Interviewer: What chemical problem does this site pose?

Designer: The target is an acetyltransferase from an unclassified Streptomyces. The site combines a strand, whose backbone offers hydrogen bonds, with neighbouring loops and helices. A binder must fit leucines and prolines while satisfying nearby polar and charged groups. Every structure and outcome here is a model's prediction, with no binding measurements behind it.

Interviewer: The target sequence is: MTNLSSAPVGSALPRLSTVPYDHPDAHYLTRALHLAQVATYGFAEDPGETPAAQFDPPQGLFLIAHHNGGAVGCGGIRLLDAETAEIKRMYVKESARGNGLGRHILECLERHAAVNGAIRLVLETGFRNHDALALYQRCGYTPRSSYVPGRDPRVNRALTKRLGFPGRRVS

The starting nanobody, numbered sequentially along its chain, is: QVQLVESGGGLVQPGRSLRLSCAASGYISSKALMAWYRQAPGKQRELVASIITPDRINYADSVKGRFTISRDNGKNTVYLQMNSLKPEDTAVYYCNVGSGDYWGQGTQVTVSS

What about asparagine in place of the binder's Ser99 and leucine in place of Tyr102, both in CDR3?

Designer: Ser99 hydrogen-bonds to the target's Gln54, Arg78 and Leu79, and Tyr102 rests on its Pro149. The mutant is a better predicted binder and becomes the parent. Asn99 keeps the Arg78 and Leu79 bonds and lies against Gln54, while Leu102 finds no steady partner. The amide may fill this polar spot better, though neither substitution is isolated.

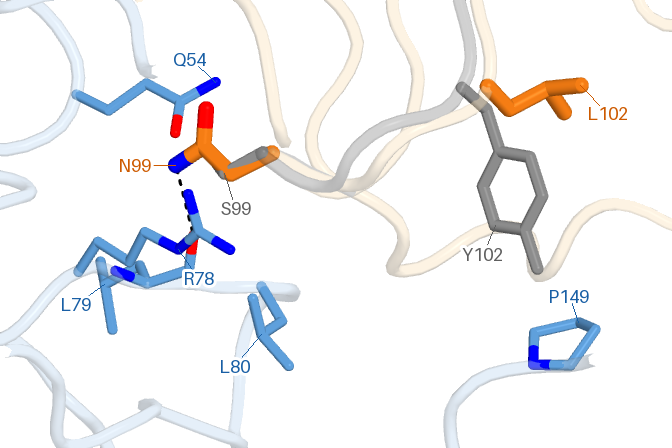
Asn99 and Leu102 near the target's Gln54, Arg78 and Pro149, with old side chains gray, new ones orange and target residues blue. The close-ups each come from a single predicted structure, whose polar contacts are dashed; the discussion ignores those that don't recur across predictions.

Interviewer: And alanine in place of Asn99, with tyrosine in place of Leu102?

Designer: Asn99 holds those contacts, and Leu102 has none that last. This mutant is far less likely to bind, by the model. Ala99 retains only the backbone bond to the target's Arg78, and Tyr102 grazes Pro149. Alanine probably offers too little, since the starting design also carries Tyr102.

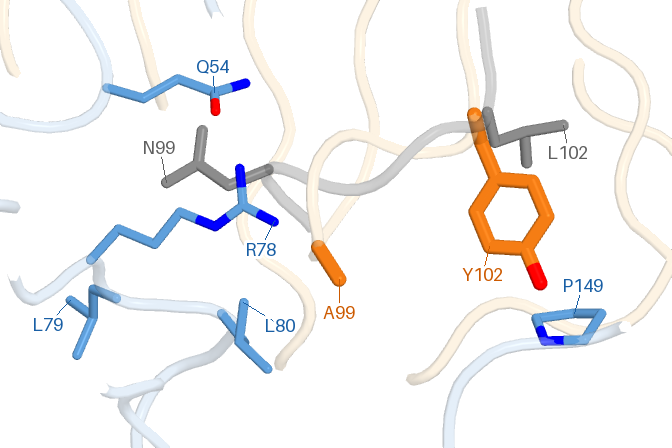
Ala99 and Tyr102 near the target's Gln54, Arg78, Leu79 and Pro149.

Interviewer: How about asparagine in place of Ile52 and threonine in place of Gly98?

Designer: Ile52, in CDR2, sits against the target's Leu79 and Ala82, while Gly98 brushes Leu80. The result is a much poorer predicted binder, with no reliable placement. Losing a hydrophobic contact or crowding CDR3 with a branched residue could be responsible.

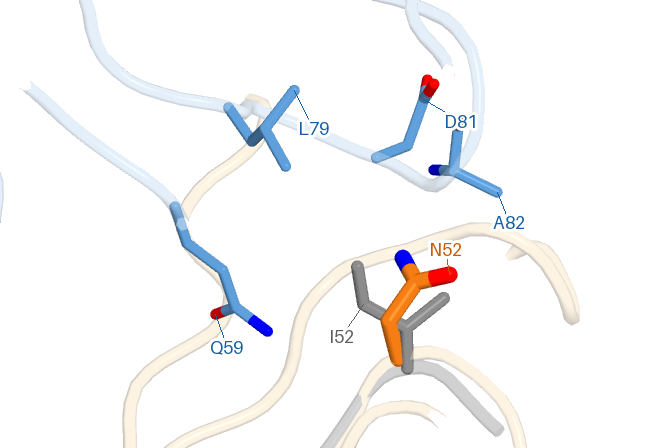
Asn52 near the target's Leu79 and Ala82, with the mutant laid onto the parent's pose.

Interviewer: What of asparagine in place of Gly98, with tyrosine in place of Leu102?

Designer: Gly98 hardly reaches the target's Leu80, and Leu102 lacks a partner. By the model, this mutant is more likely to bind, so it is the new parent. Asn98 hydrogen-bonds to the target's Gln54 and Leu79 backbone and leans on Leu80, while Tyr102 covers Pro149. The binder's Asn99 shifts from Gln54 and Arg78 to Leu80, and its Asp101 gains a salt bridge to Arg78. The amide plausibly anchors the loop, though tyrosine may share the credit.

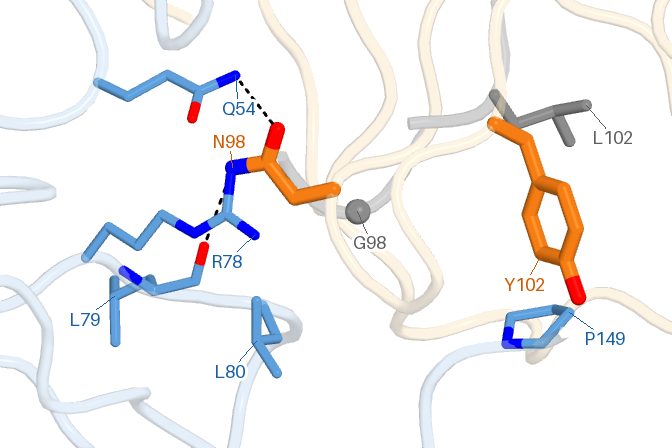
Asn98 and Tyr102 with the target's Gln54, Leu79, Leu80 and Pro149.

Interviewer: Suppose we have glycine in place of Asn98 and lysine in place of Asn99?

Designer: Asn98 bonds to the target's Gln54 and Leu79, and both asparagines touch Leu80. That gives a far poorer predicted binder without a dependable pose. Glycine cannot make the amide's bonds, and lysine may be unwelcome near the target's Arg78.

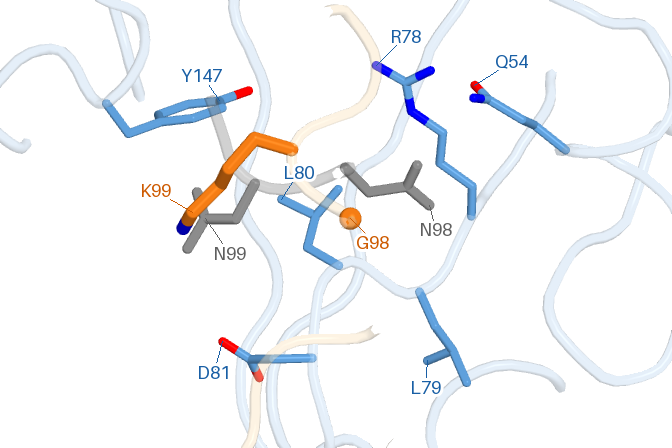
Gly98 and Lys99 near the target's Gln54, Arg78 and Leu80.

Interviewer: And glycine in place of both Asn98 and Asn99?

Designer: The same contacts are at stake. The mutant is much less likely to bind, by the model, and its position is uncertain. No charge is added here, so lost side chains and a floppier loop are plausible causes.

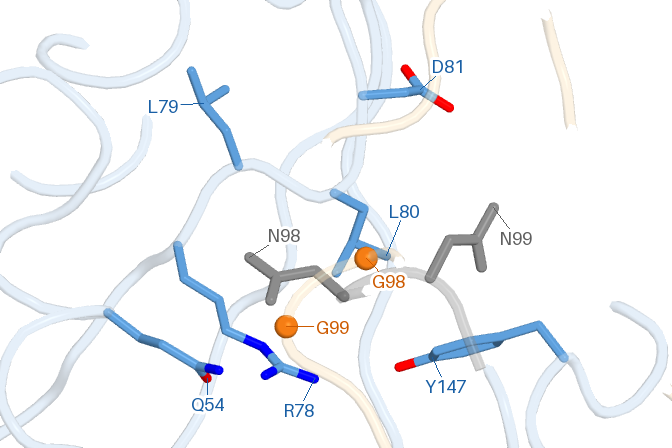
Gly98 and Gly99 near the target's Gln54, Leu79 and Leu80, with the mutant laid onto the parent's pose.

Interviewer: What about tyrosine in place of Lys31 and serine in place of Arg56?

Designer: Lys31, in CDR1, makes a backbone bond with the target's Ala82 and a salt bridge with Glu83. Arg56, in CDR2, now bonds to the target's Asn116 backbone. This is a much poorer predicted binder. It docks differently, with Tyr31 against the target's Gln54, Arg78 and Leu80, and Ser56 skimming Pro149. Removing both polar anchors may release the original pose.

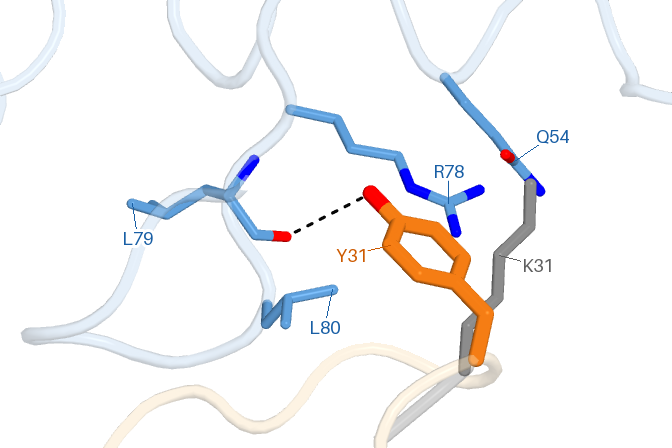
Tyr31 with the target's Gln54, Arg78, Leu79 and Leu80, with the parent laid onto the mutant's pose.

Interviewer: Take methionine in place of Lys31 and lysine in place of Ala32.

Designer: Lys31 pairs with the target's Glu83, while Ala32 only brushes Leu80 and Asp81. By the model, the mutant is far less likely to bind. Met31 keeps the Ala82 backbone bond but cannot pair with Glu83. Lys32 bridges to Asp81, yet the binder's Asn98 loses its hydrogen bonds. The new bridge apparently fails to cover those losses.

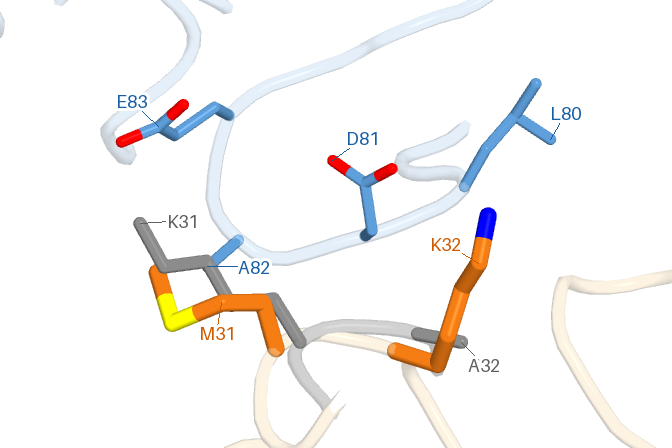
Met31 and Lys32 beside the target's Asp81, Ala82 and Glu83.

Interviewer: How does valine in place of Arg56 fare, with glutamine in place of Asp101?

Designer: Arg56 reaches the target's Asn116, and Asp101 pairs with its Arg78. We get a far poorer predicted binder. Val56 makes no lasting contact, and Gln101 bonds to the target's Tyr147 backbone instead. Lost reach, the lost charge pair or both could explain it.

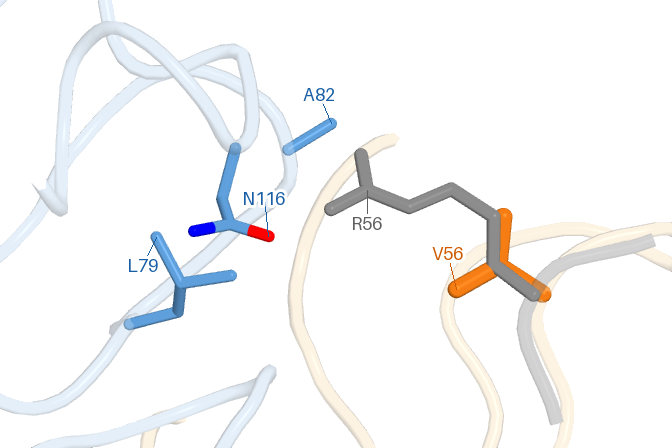
Val56 near the target's Leu79, Ala82 and Asn116.

Interviewer: And arginine in place of Lys31, with lysine in place of Ala32?

Designer: Lys31 holds the target's Ala82 and Glu83, and Ala32 contributes little contact. The mutant is less likely to bind, by the model. Lys32 again pairs with Asp81, but Arg31 misses the Glu83 bridge, and the binder's Asn99 leaves Leu80. The drop is smaller than with methionine, suggesting that positive charge helps here, though geometry seems to matter too.

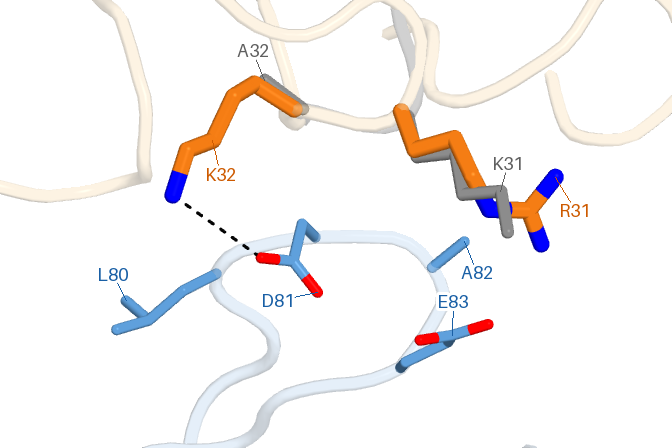
Arg31 and Lys32 beside the target's Asp81, Ala82 and Glu83.

Interviewer: What about lysine in place of Ala32 and isoleucine in place of Arg56?

Designer: Ala32 lies lightly by the target's Leu80 and Asp81, and Arg56 bonds to Asn116. This mutant is a much poorer predicted binder, with no trustworthy pose. Lys31 is intact, so suspicion falls on extra bulk at 32 or the missing hydrogen-bond donor at 56.

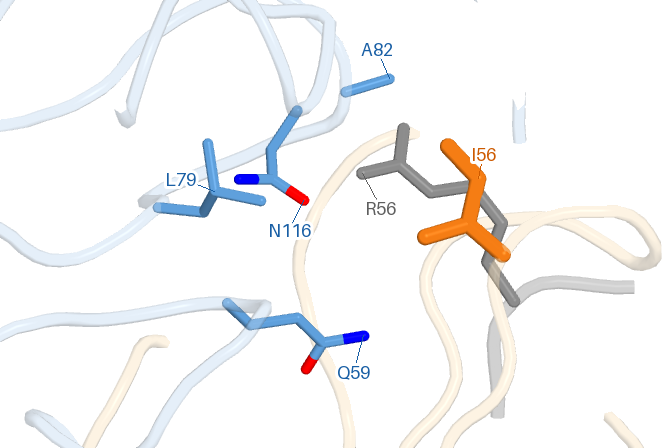
Ile56 near the target's Gln59, Ala82 and Asn116.

Interviewer: Consider isoleucine in place of Lys31 and serine in place of Asn96.

Designer: Lys31 supplies the bridge to the target's Glu83, and Asn96, in CDR3, just reaches Gln54. The predicted binder is a poorer one. Ile31 keeps the Ala82 backbone bond and lies along Asp81 to Glu83, while Ser96 has no steady contact. The binder's Asn98 also loses its hold as Asn99 moves toward Gln54 and Arg78. Either that shift or the lost charge could be the cost.

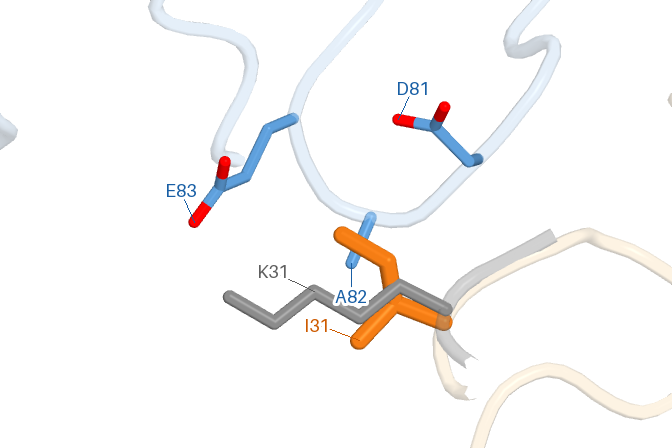
Ile31 beside the target's Asp81, Ala82 and Glu83.

Interviewer: What of leucine in place of Ser50 and glutamate in place of Arg56?

Designer: Ser50, in CDR2, hydrogen-bonds to the target's Gln59, and Arg56 to its Asn116 backbone. The mutant is far less likely to bind, by the model, and finds no convincing placement. Glutamate cannot donate to a backbone carbonyl, which may matter, but leucine also removes a bond.

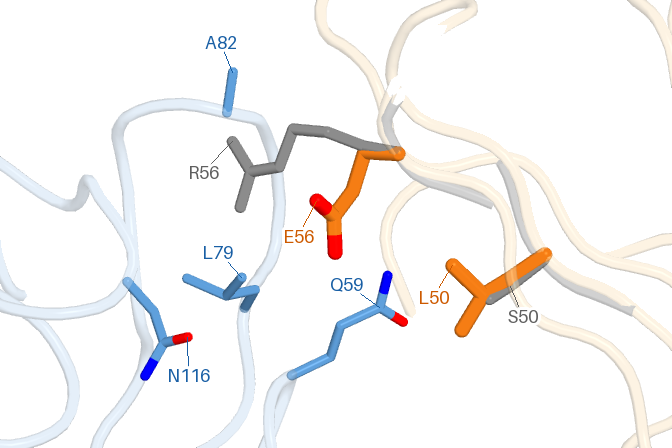
Leu50 and Glu56 near the target's Gln59 and Asn116, with the mutant laid onto the parent's pose.

Interviewer: And glycine in place of Leu33, with leucine in place of Ile52?

Designer: Leu33, in CDR1, rests on the target's Leu79 and pairs backbone to backbone with Leu80. Ile52 touches Ala82. A far poorer predicted binder results. The pose changes, leaving Gly33 loosely near the target's Tyr147 and Pro149, and Leu52 on Pro149. Glycine probably removes packing and loosens the backbone, though reshaping position 52 may contribute.

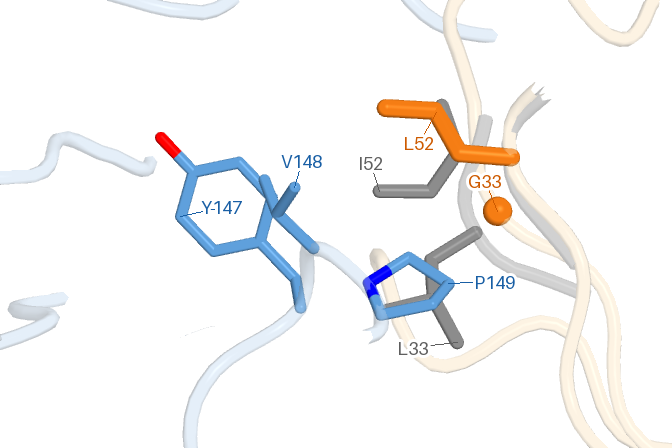
Gly33 and Leu52 near the target's Tyr147 and Pro149, with the parent laid onto the mutant's pose.

Interviewer: How about leucine in place of Ser50 and isoleucine in place of Asn99?

Designer: Ser50 bonds to the target's Gln59, and Asn99 lies on Leu80. This mutant is a better predicted binder and becomes the parent. Leu50 presses against Gln59, and Ile99 stays on Leu80. With Asn98 making the polar contacts, a hydrophobic neighbour plausibly suits that leucine, though the two substitutions cannot be separated. Leucine's acceptance here also points toward Glu56 as the earlier problem.

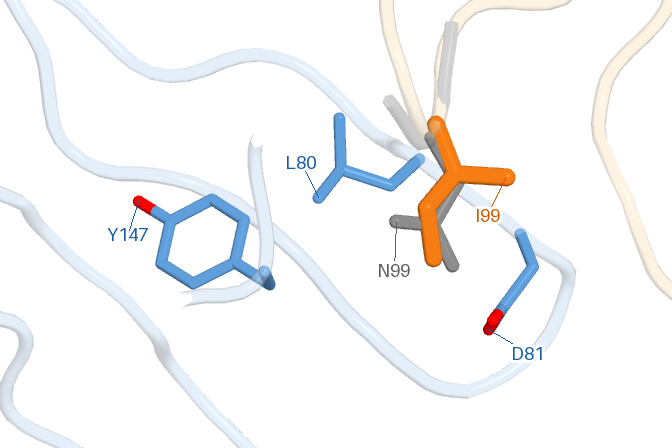
Ile99 near the target's Leu80, Asp81 and Tyr147.

Interviewer: Which design is best overall?

Designer: That one, carrying Leu50, Asn98 and Ile99. It is a far better predicted binder than the start, with a confidently modelled interface.

Its sequence is: QVQLVESGGGLVQPGRSLRLSCAASGYISSKALMAWYRQAPGKQRELVALIITPDRINYADSVKGRFTISRDNGKNTVYLQMNSLKPEDTAVYYCNVNIGDYWGQGTQVTVSS

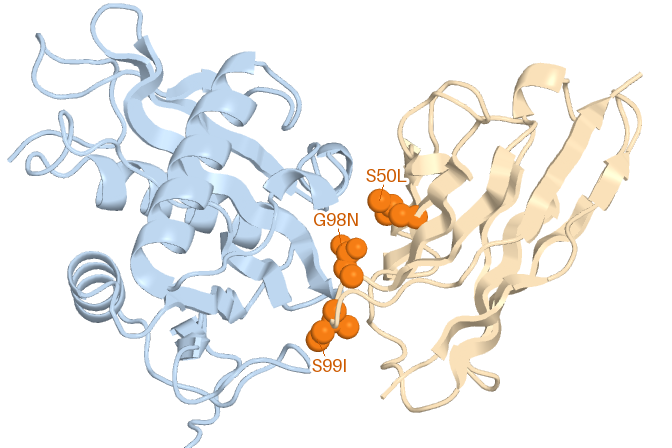
The final complex, target pale blue and binder pale orange, with side chains that differ from the start as orange spheres.

Interviewer: What does this target want from a binder?

Designer: The predictions favor a grip along the target's Arg78 to Glu83. The binder's Lys31 and Leu33 pair with that backbone, Asn98 bonds to Leu79 and Gln54, and Ile99 covers Leu80. Charges flank this grip, with Lys31 meeting the target's Glu83 and Asp101 meeting Arg78, while the long Arg56 reaches Asn116.

Around it they favor nonpolar packing: the binder's Leu50 on Gln59, Ile52 on Ala82, Tyr102 on Pro149, and framework Tyr37, Trp103 and Leu47 on Pro51 and Ala53.

They disfavor replacing Lys31 or Arg56, putting lysine at 32, and stripping 33, 98 or 99 down to the smallest residues. Substitutions come in pairs throughout, so each single-position preference remains an inference.